Designing a minibinder for Ferrovum threonylcarbamoyl-AMP synthase

The target is threonylcarbamoyl-AMP synthase from Ferrovum, an enzyme that supplies the precursor for a conserved tRNA modification. The sequence used may cover only one domain.

Target sequence: MDARTRGLRTFLDKGGLVAYPTRAVYGLGCDPENHLALRALLRLKSRPVHKGLIVVADRRDLLRRFHAPLSAEEEARLQARWPGGHTWLVPARQPLTTWLRGRKRGGEGDLRPRIALRQDDYAPLARLCRRLNMALVSTSANRSGGKPLKTTRACRQAFGSRVRVIWGRCQANARPSTVADLITGRVTRV

The site is rich in positive charge. One side is a target helix bearing His35, Arg39, Leu42 and Arg43, followed by a stretch from Ser46 to His50. On the other side, Thr98 and Trp99 lead toward a loop carrying Arg103 and Arg105. The binder, a 65-residue miniprotein, meets this surface mainly with its first strand and second helix.

Starting binder sequence: MEEFKLVVDEKDAEKVIELIKKNWPDVEVRKVEGEKKGYVNIVIRAKSDEELDKVLFAAIQLLLQ

Modelled complex:
């Protein structure tokens, strides 16, 4: 881990916020297990707590702590779409995910609370998670009610020094991730 | 003093306020008009970050039921 990456990791460990390129737009995130960071993120976005947050990583093992145990069939289904531009709603591990999951629930046949997870393969995002050796919270990079930001310059202007902004590019014309429930199969976003 | 503005669905505001007043009588809590229809802000002031974090965790757990 080089000095720049170690500096960023220390910043995140102390509750810092980071803006980073994702496939379609910049993401805004932090250490998903740091309560000071999560408070700062919710404050910055004025986000209703019931909407929840996504947790992203480059590796499958970084996401295991956020969900309840899965059967072999469920794991196989999950890995059929991962790594990729797909978000699974999975049964949430409690109470660890209290700050993260929101009110996402399962449906018919399985009502357990859900958390949104993604093992992402978008190179700038995957490289960031790999270098940091951590998962990151992901929500759109915008101020309350604003349009999601797509450039480094826009993020620096919008957030100033409160957020460390990672230089990178989003893909032109890229779509947001698809979203489905791992257990019920219900598709929320195509 | 540490302050946090928790954005909640307006239908949940009173139960959150009741929870906080019951379990932390020294914590200041009030409802303030939200920016978007259907939401309100619960403004919470606690003496320390540690107390604020405990209050917020309990409030969030209640909201997620």
């Amino acid at each position: 881990m080089d000095a720049r990456t170690r500096g960023l990791r220390t910043f995140l460990d102390k509750g810092g916020l980071v803006a980073y390129p994702t496939r379609a737009v910049y993401g805004l995130g932090c250490d998903p297990e740091n309560h000071l960071a999560l408070r700062a993120l919710l404050r910055l976005k004025s986000r209703p707590v019931h909407k929840g947050l996504i947790v992203v990583a480059d590796r499958r093992d970084l996401l295991r702590r956020f969900h309840a145990p899965l059967s072999a069939e469920e794991e196989a289904r999950l890995q059929a779409r991962w790594p990729g531009g797909h978000t699974w709603l999975v049964p949430a591990r409690q109470p660890l995910t209290t700050w993260l999951r929101g009110r996402k629930r399962g449906g018919e046949g399985d009502l357990r609370p859900r958390i949104a997870l993604r093992q992402d393969d978008y190179a700038p995002l995957a490289r960031l998670c790999r270098r940091l050796n951590m998962a990151l919270v992901s929500t759109s990079a915008n101020r309350s009610g604003g349009k999601p930001l797509k450039t480094t310059r826009a993020c620096r202007q919008a957030f100033g020094s409160r957020v460390r902004v990672i230089w990178g590019r989003c893909q032109a014309n890229a779509r947001p991730s698809t979203v489905a429930d791992l257990i019920t199969g219900r598709v929320t976003r195509v | 003093m540490e302050e946090f503005k928790l954005v909640v669905d307006e239908k949940d505001a009173e139960k959150v306020i009741e929870l906080i007043k019951k379990n932390w009588p020294d914590v200041e809590v009030r409802k303030v008009e939200g920016e978007k229809k259907g939401y309100v802000n619960i403004v919470i002031r606690a003496k320390s970050d540690e107390e604020l974090d405990k209050v917020l965790f309990a409030a969030i757990q209640l909201l997620l039921q």

All structures and binding effects described here are computed, and none has been measured. Each variant is made from the best design so far, called the working design, and is compared with it.

1. Leu56, on the binder's second helix, rests against target Arg39 and Trp99. What does an aromatic ring do here, in L56F?

Result: Predicted affinity decreases sharply, and the starting design stays. Phe56 keeps both neighbours and reaches target Leu42, but binder Asp53 loses its hold on target His35, and the backbone hydrogen bond from binder Leu64 to target Arg105 disappears. The bulky ring probably unsettles the helix, costing more than its extra contact earns.

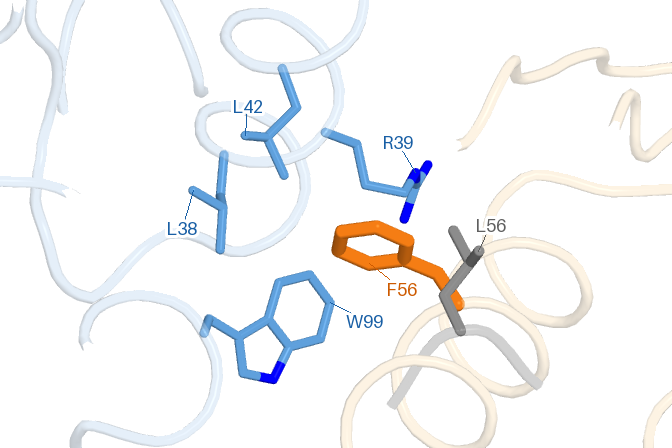
L56F beside target Arg39, Leu42 and Trp99, with the old side chain gray, the new one orange and target residues blue. Only one of the repeated predictions is pictured each time, with dashes for its possible hydrogen bonds; only those that persist from model to model count as bonds in the text.

2. Phe4, on the binder's first strand, lies against target Arg39 and Arg43, while the binder's last residue, Gln65, hydrogen-bonds through its backbone to target Arg105. How does F4L/Q65E fare?

Result: This is a much poorer predicted binder and is dropped. Glu65 retains the backbone bond. Leu4 touches target Leu42 and Arg43 but leaves Arg39, and binder Asp53 no longer nestles against target His35. Aromatic faces pair well with arginines, so losing the ring is a plausible cause, though the two mutations are not separated.

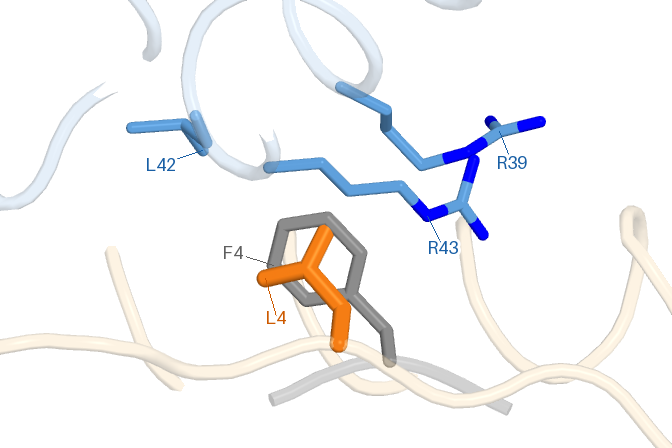
F4L with target Arg39, Leu42 and Arg43.

3. What if binder Phe4, sitting against target Arg39 and Arg43, keeps its ring and adds a hydroxyl, as F4Y?

Result: Predicted binding is reduced, so phenylalanine remains. Tyr4 preserves both contacts and even hydrogen-bonds to the backbone of target Arg39, so the contacts do not explain the decline. One possibility is that the bond fails to repay the cost of taking the hydroxyl out of water.

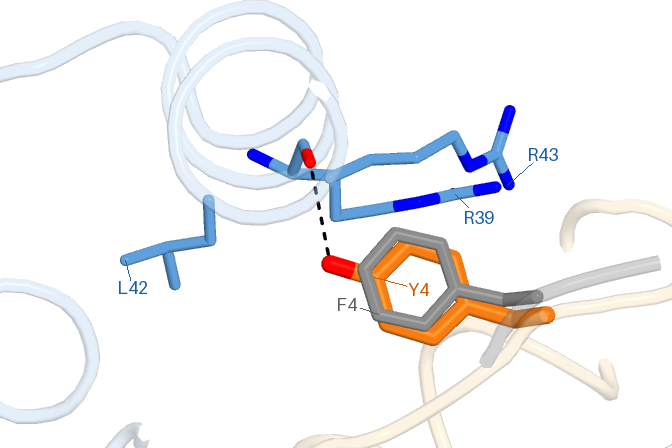
F4Y with target Arg39, Leu42 and Arg43.

4. Lys11, on the binder's first helix, places a positive charge near target Arg103, and binder Leu56 contacts target Arg39 and Trp99. What follows when K11Q/L56G removes that charge and that side chain?

Result: The pair is predicted to diminish binding and is not kept. Gln11 makes no lasting target contact, Gly56 only grazes target Trp99, and binder Phe4 shifts from target Arg43 toward Leu42 and Trp99. Glycine leaves a gap and favors helices poorly, which may outweigh any relief from charge repulsion.

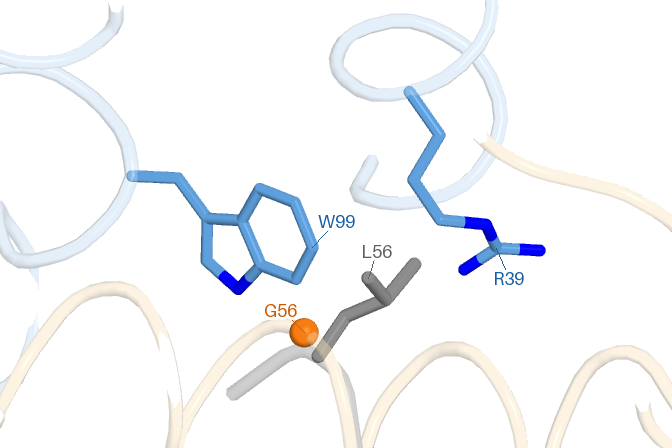
L56G with target Arg39 and Trp99.

5. Val7, on the binder's first strand, touches target Ser46 and Pro48 and shares a backbone hydrogen bond with target Val49. How does the interface respond to V7A/L56H, which also replaces the leucine facing target Arg39 and Trp99?

Result: Predicted affinity decreases steeply, and the variant is discarded. Its position on the target is too uncertain for contacts to be read. Alanine offers less surface and suits a strand less well, while histidine puts a polar ring where phenylalanine already fared badly. Either could be responsible.

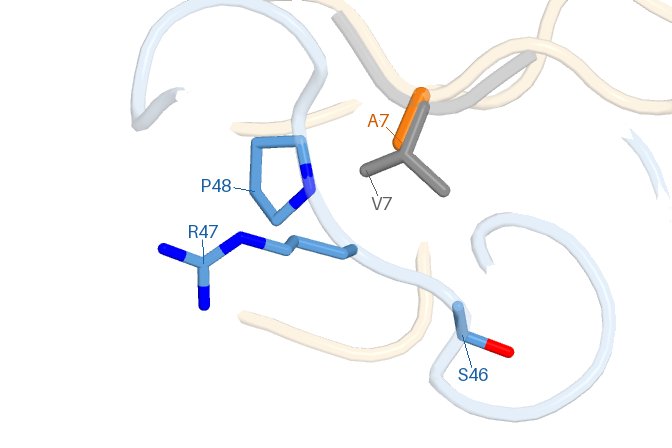
V7A laid onto the earlier design's pose, with target Ser46, Arg47 and Pro48.

6. Binder Leu6, on the first strand, just brushes target Val49. Binder Leu63, near the end of the second helix, leans on the same valine and bonds through its backbone to target Arg103. What comes of L6I/L63D?

Result: Predicted binding is greatly reduced, with no dependable placement on the target, and both leucines stay. Of the two mutations, the aspartate looks more suspect, since it sets a charge against a hydrophobic valine. A positively charged site need not welcome an acid everywhere.

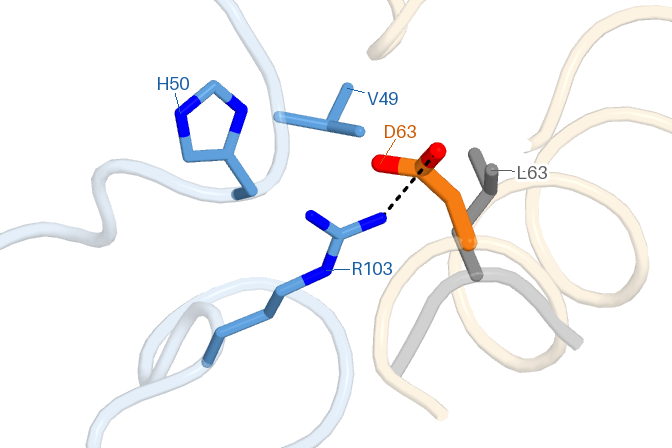
L63D with target Val49, His50 and Arg103.

7. Binder Leu64 touches target Thr98, Arg101, Gly102 and Arg103, and its backbone bonds to target Arg105. What is the effect of the larger side chain in L64Y?

Result: The variant is a poorer predicted binder and is set aside. Tyr64 keeps target Gly102 and Arg103 and reaches Val49 and His50, but gives up Thr98, Arg101 and Arg105. Binder Leu63 also parts from target Val49, and binder Leu52 from target Arg39. The ring seems to crowd the end of the helix.

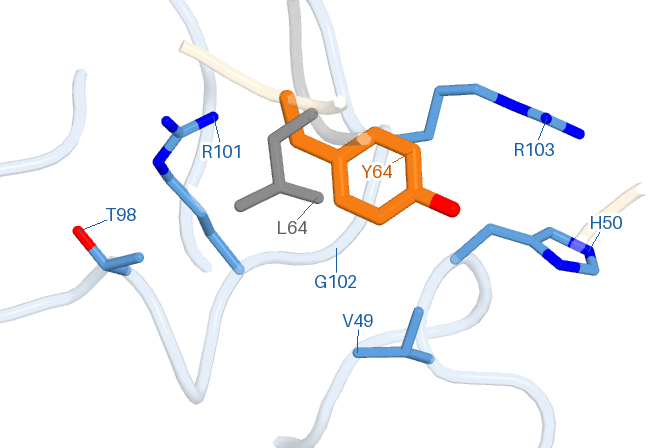
L64Y among target Val49, His50, Thr98, Arg101, Gly102 and Arg103.

8. Ile60, on the binder's second helix, contacts target Val49, Thr98 and Trp99, and one turn later Leu64 meets the target from Thr98 to Arg105. What happens when I60N/L64S makes both polar?

Result: Predicted affinity decreases by a wide margin, no trustworthy arrangement emerges, and the working design stands. Asparagine at 60 probably matches the nonpolar surfaces of target Val49 and Trp99 poorly, although the small serine at 64 may contribute too.

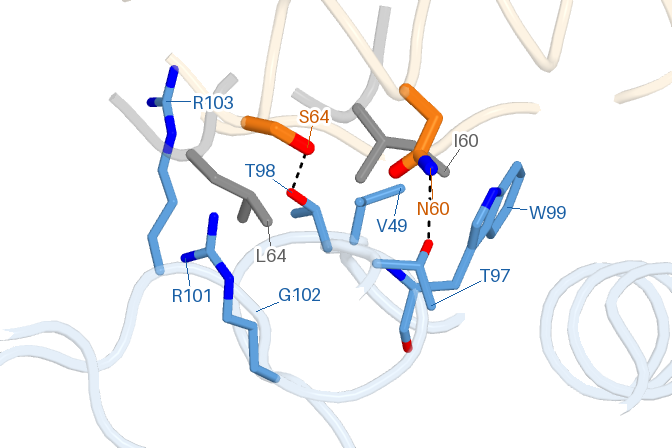
I60N/L64S with target Val49, Thr98, Trp99, Arg101 and Arg103.

9. Binder Tyr39, on the third strand, covers target Pro48 and His50, while binder Asp49, on the second helix, forms a salt bridge with target Arg39. Where does Y39K/D49E lead?

Result: It is predicted to diminish binding, so neither mutation is retained. Glu49 preserves the bridge, whereas Lys39 touches target Pro48 but loses His50. Binder Asp9 gains a bridge to target Arg103, yet binder Leu52 and Leu63 lose contact with target Arg39 and Val49, respectively. Trading a broad ring for a positive charge at this basic site is the likelier problem.

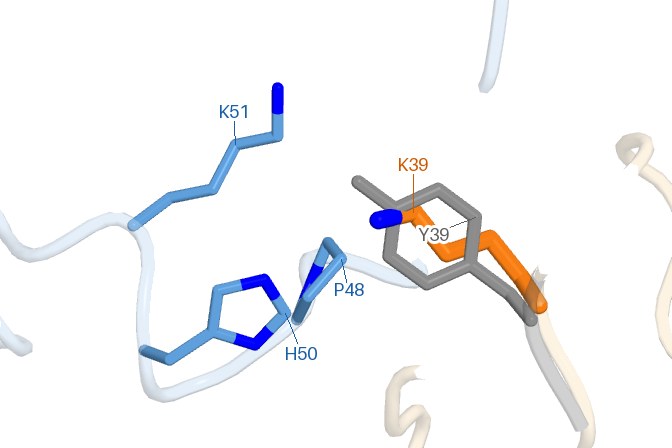
Y39K with target Pro48, His50 and Lys51.

10. Binder Leu56 faces target Arg39 and Trp99, and binder Leu64 meets target Thr98 and the stretch from Arg101 to Arg105. How do an isomer and an amide perform, in L56I/L64N?

Result: Predicted binding is improved, and this becomes the working design. Ile56 keeps leucine's partners. Asn64 hydrogen-bonds to the backbone of target Val49, bonds through its own backbone to target Arg101, and stays against Gly102 and Arg103. Binder Lys15 also ceases to lie near the like charge of target Arg103. Asparagine may supply a well-placed polar link while isoleucine preserves the aliphatic fit, but the credit belongs to the pair.

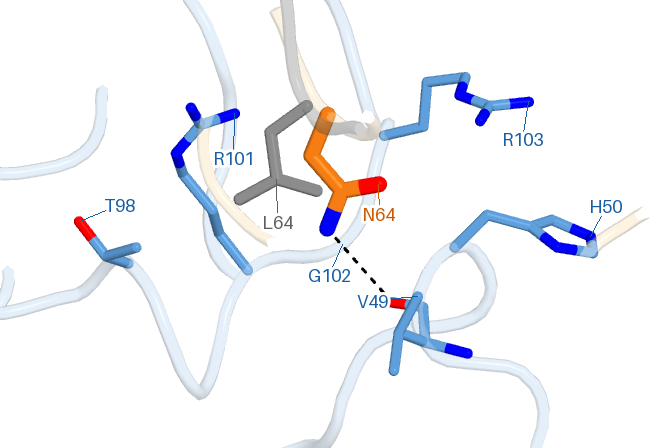
L64N among target Val49, His50, Thr98, Arg101, Gly102 and Arg103.

11. Asp53, on the binder's second helix, touches and hydrogen-bonds to target His35. What does a hydrophobic replacement, D53L, bring?

Result: Predicted binding is essentially unchanged, and aspartate stays. Leu53 spreads across target His35, Leu36, Arg39 and Trp99, but cannot make the hydrogen bond. Wider nonpolar contact appears roughly to balance the lost polar one.

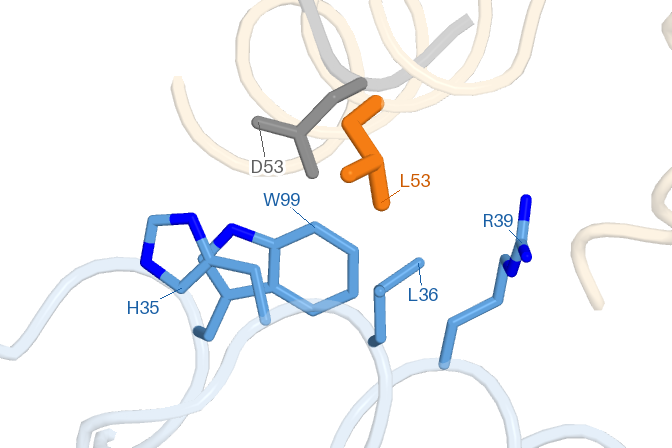
D53L with target His35, Leu36, Arg39 and Trp99.

12. Binder Leu52, on the same helix, now only skims target Arg39. What difference does an acid make, in L52E?

Result: Predicted affinity holds about level, so the mutation is not adopted. Glu52 forms salt bridges with target Arg39 and Arg43, and binder Asp53 also pairs with target Arg39. Such bridges may yield little overall because the charged groups already interact well with water.

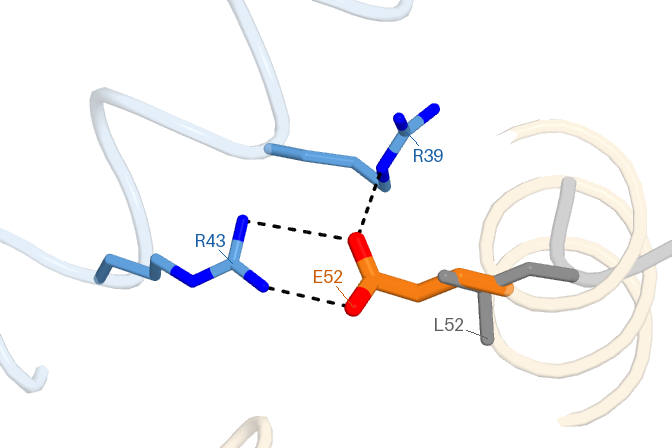
L52E with target Arg39 and Arg43.

13. Binder Ile60 contacts target Val49, Thr98 and Trp99, while binder Leu63 now offers only its backbone bond to target Arg103. How does I60M/L63H compare?

Result: Predicted affinity increases, and both mutations join the working design. Met60 keeps target Val49 and Trp99 but releases Thr98. His63 retains the backbone bond and settles against target Val49 and His50, while binder Phe4 gains target Leu42. Flexible methionine remains hydrophobic, and histidine offers a flat, largely uncharged surface that aspartate lacks. These features may explain the gain, though neither mutation is tested alone.

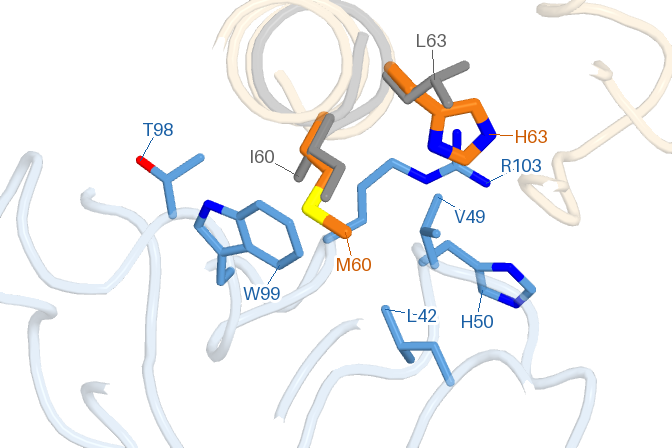
I60M/L63H with target Val49, His50, Thr98, Trp99 and Arg103.

14. Binder Phe4 now sits among target Arg39, Leu42 and Arg43. What does F4Y do in this setting?

Result: This time the variant is a far poorer predicted binder, and it is rejected again. It cannot be placed reliably, so the reason is uncertain. Both tests suggest that this spot has little tolerance for the hydroxyl.

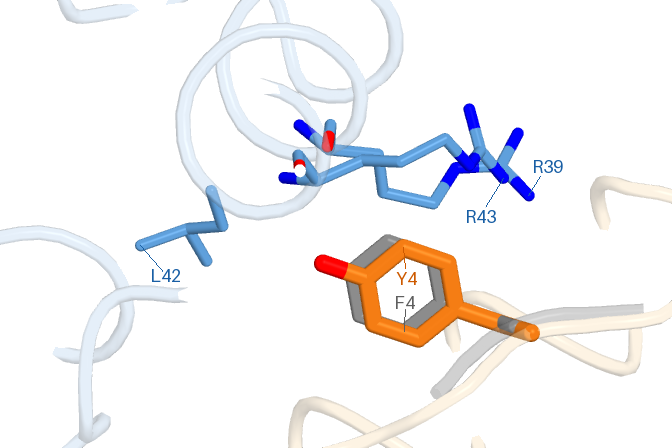
F4Y laid onto the earlier design's pose, with target Arg39, Leu42 and Arg43.

15. Binder Glu3 hydrogen-bonds through its backbone to target Arg43, next to where Phe4 meets target Arg39, Leu42 and Arg43. What is the verdict on E3I/F4M?

Result: Predicted binding is strongly reduced, the binder's position becomes uncertain, and the working design is kept. Isoleucine could in principle make the same backbone bond, but it removes an acid near the arginines. Methionine removes the ring, and the decline agrees with every other replacement of Phe4, without isolating it as the cause.

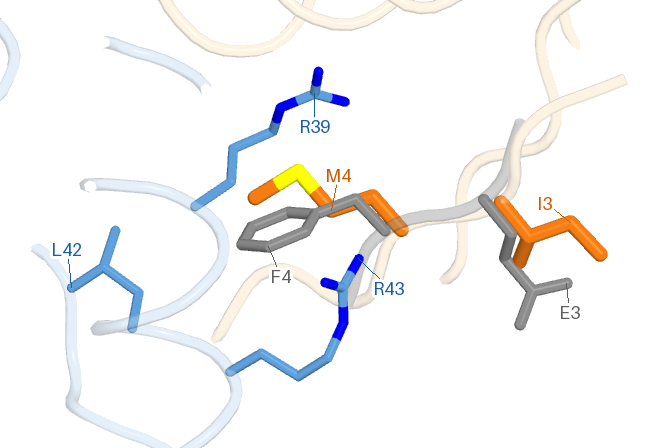
E3I/F4M laid onto the earlier design's pose, with target Arg39, Leu42 and Arg43.

16. In the working design, Asp9 on the binder's first strand forms a salt bridge with target Arg103. What happens when D9F exchanges the charge for a ring?

Result: This single mutation is predicted to boost binding and is carried forward. Phe9 lies against target His50 and Arg103, and binder Asp53 gains a bridge to target Arg39 and contact with Trp99. The improvement comes even though binder Lys11 again approaches target Arg103. A ring resting on histidine and arginine seems worth more here than the ion pair.

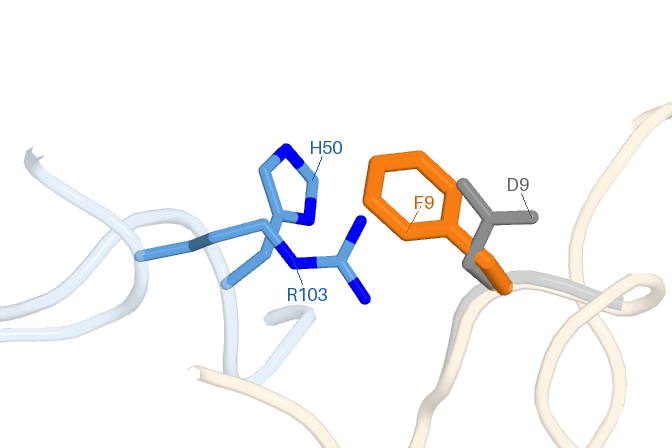
D9F with target His50 and Arg103.

17. Lys5, on the binder's first strand, has only glancing contact with target Ser46. Binder Asp53 touches target His35 and Trp99 and pairs with Arg39. How does K5P/D53L turn out?

Result: Predicted affinity decreases markedly, and the variant is dropped. The binder shifts, leaving Pro5 grazing target Arg43 and Leu53 against target His35, Leu38 and Trp99. Binder Val7 loses its backbone bond to target Val49, and binder Phe9 leaves target Arg103. Proline can distort a strand, and D53L alone was neutral earlier, which points toward K5P. However, Asp53 has since gained a salt bridge, and its loss may matter too.

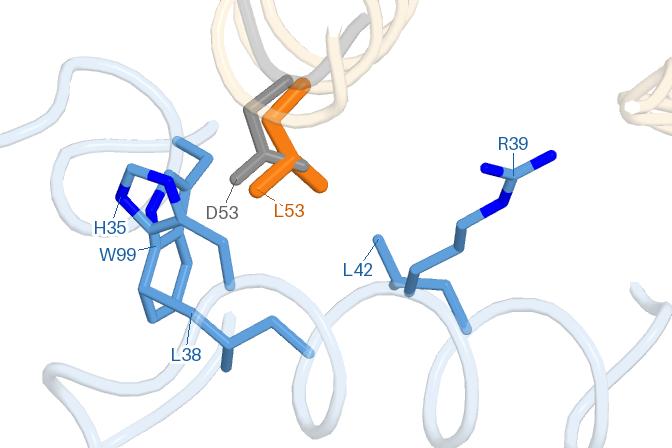
D53L with the old binder laid onto the new pose, beside target His35, Leu38, Arg39 and Trp99.

The best design overall is variant 16, which carries D9F/L56I/I60M/L63H/L64N. It is a much better predicted binder than the starting design, and its interface is modelled with confidence.

Final binder sequence: MEEFKLVVFEKDAEKVIELIKKNWPDVEVRKVEGEKKGYVNIVIRAKSDEELDKVIFAAMQLHNQ

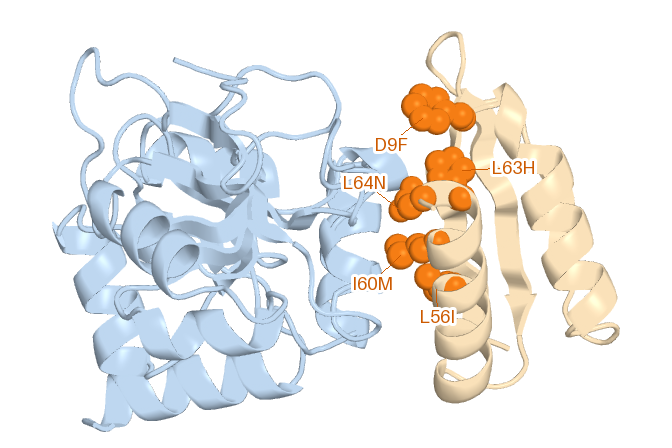
The final complex, with the target pale blue, the binder pale orange and the side chains that differ from the start as orange spheres.

What does this target want from a binder? Along the first strand, the predictions favor phenylalanine at 4 against target Arg39, Leu42 and Arg43, and another at 9 against target His50 and Arg103. Between them, binder Val7 keeps its backbone bond to target Val49. Binder Tyr39 adds a further ring over target Pro48 and His50.

Along the second helix, they favor a medium-sized aliphatic residue at 56, against target Arg39 and Trp99, and a hydrophobic one at 60, against target Val49 and Trp99. Near the helix end, histidine at 63 and asparagine at 64 suit the region around target Val49, His50 and Arg103, though each is tested only with a partner mutation. Binder Asp12 pairs with target Arg103, and binder Asp49 and Asp53 with target Arg39, but an extra acid at 52 brings no predicted gain.

The predictions argue against replacing binder Phe4, even with tyrosine, and against phenylalanine at 56 or tyrosine at 64. Paired mutations also caution against proline at 5, alanine at 7, lysine at 39, glycine or histidine at 56, asparagine at 60, aspartate at 63 and serine at 64. For all its arginines, this site appears to reward well-fitted side chains and backbone hydrogen bonds more than added salt bridges.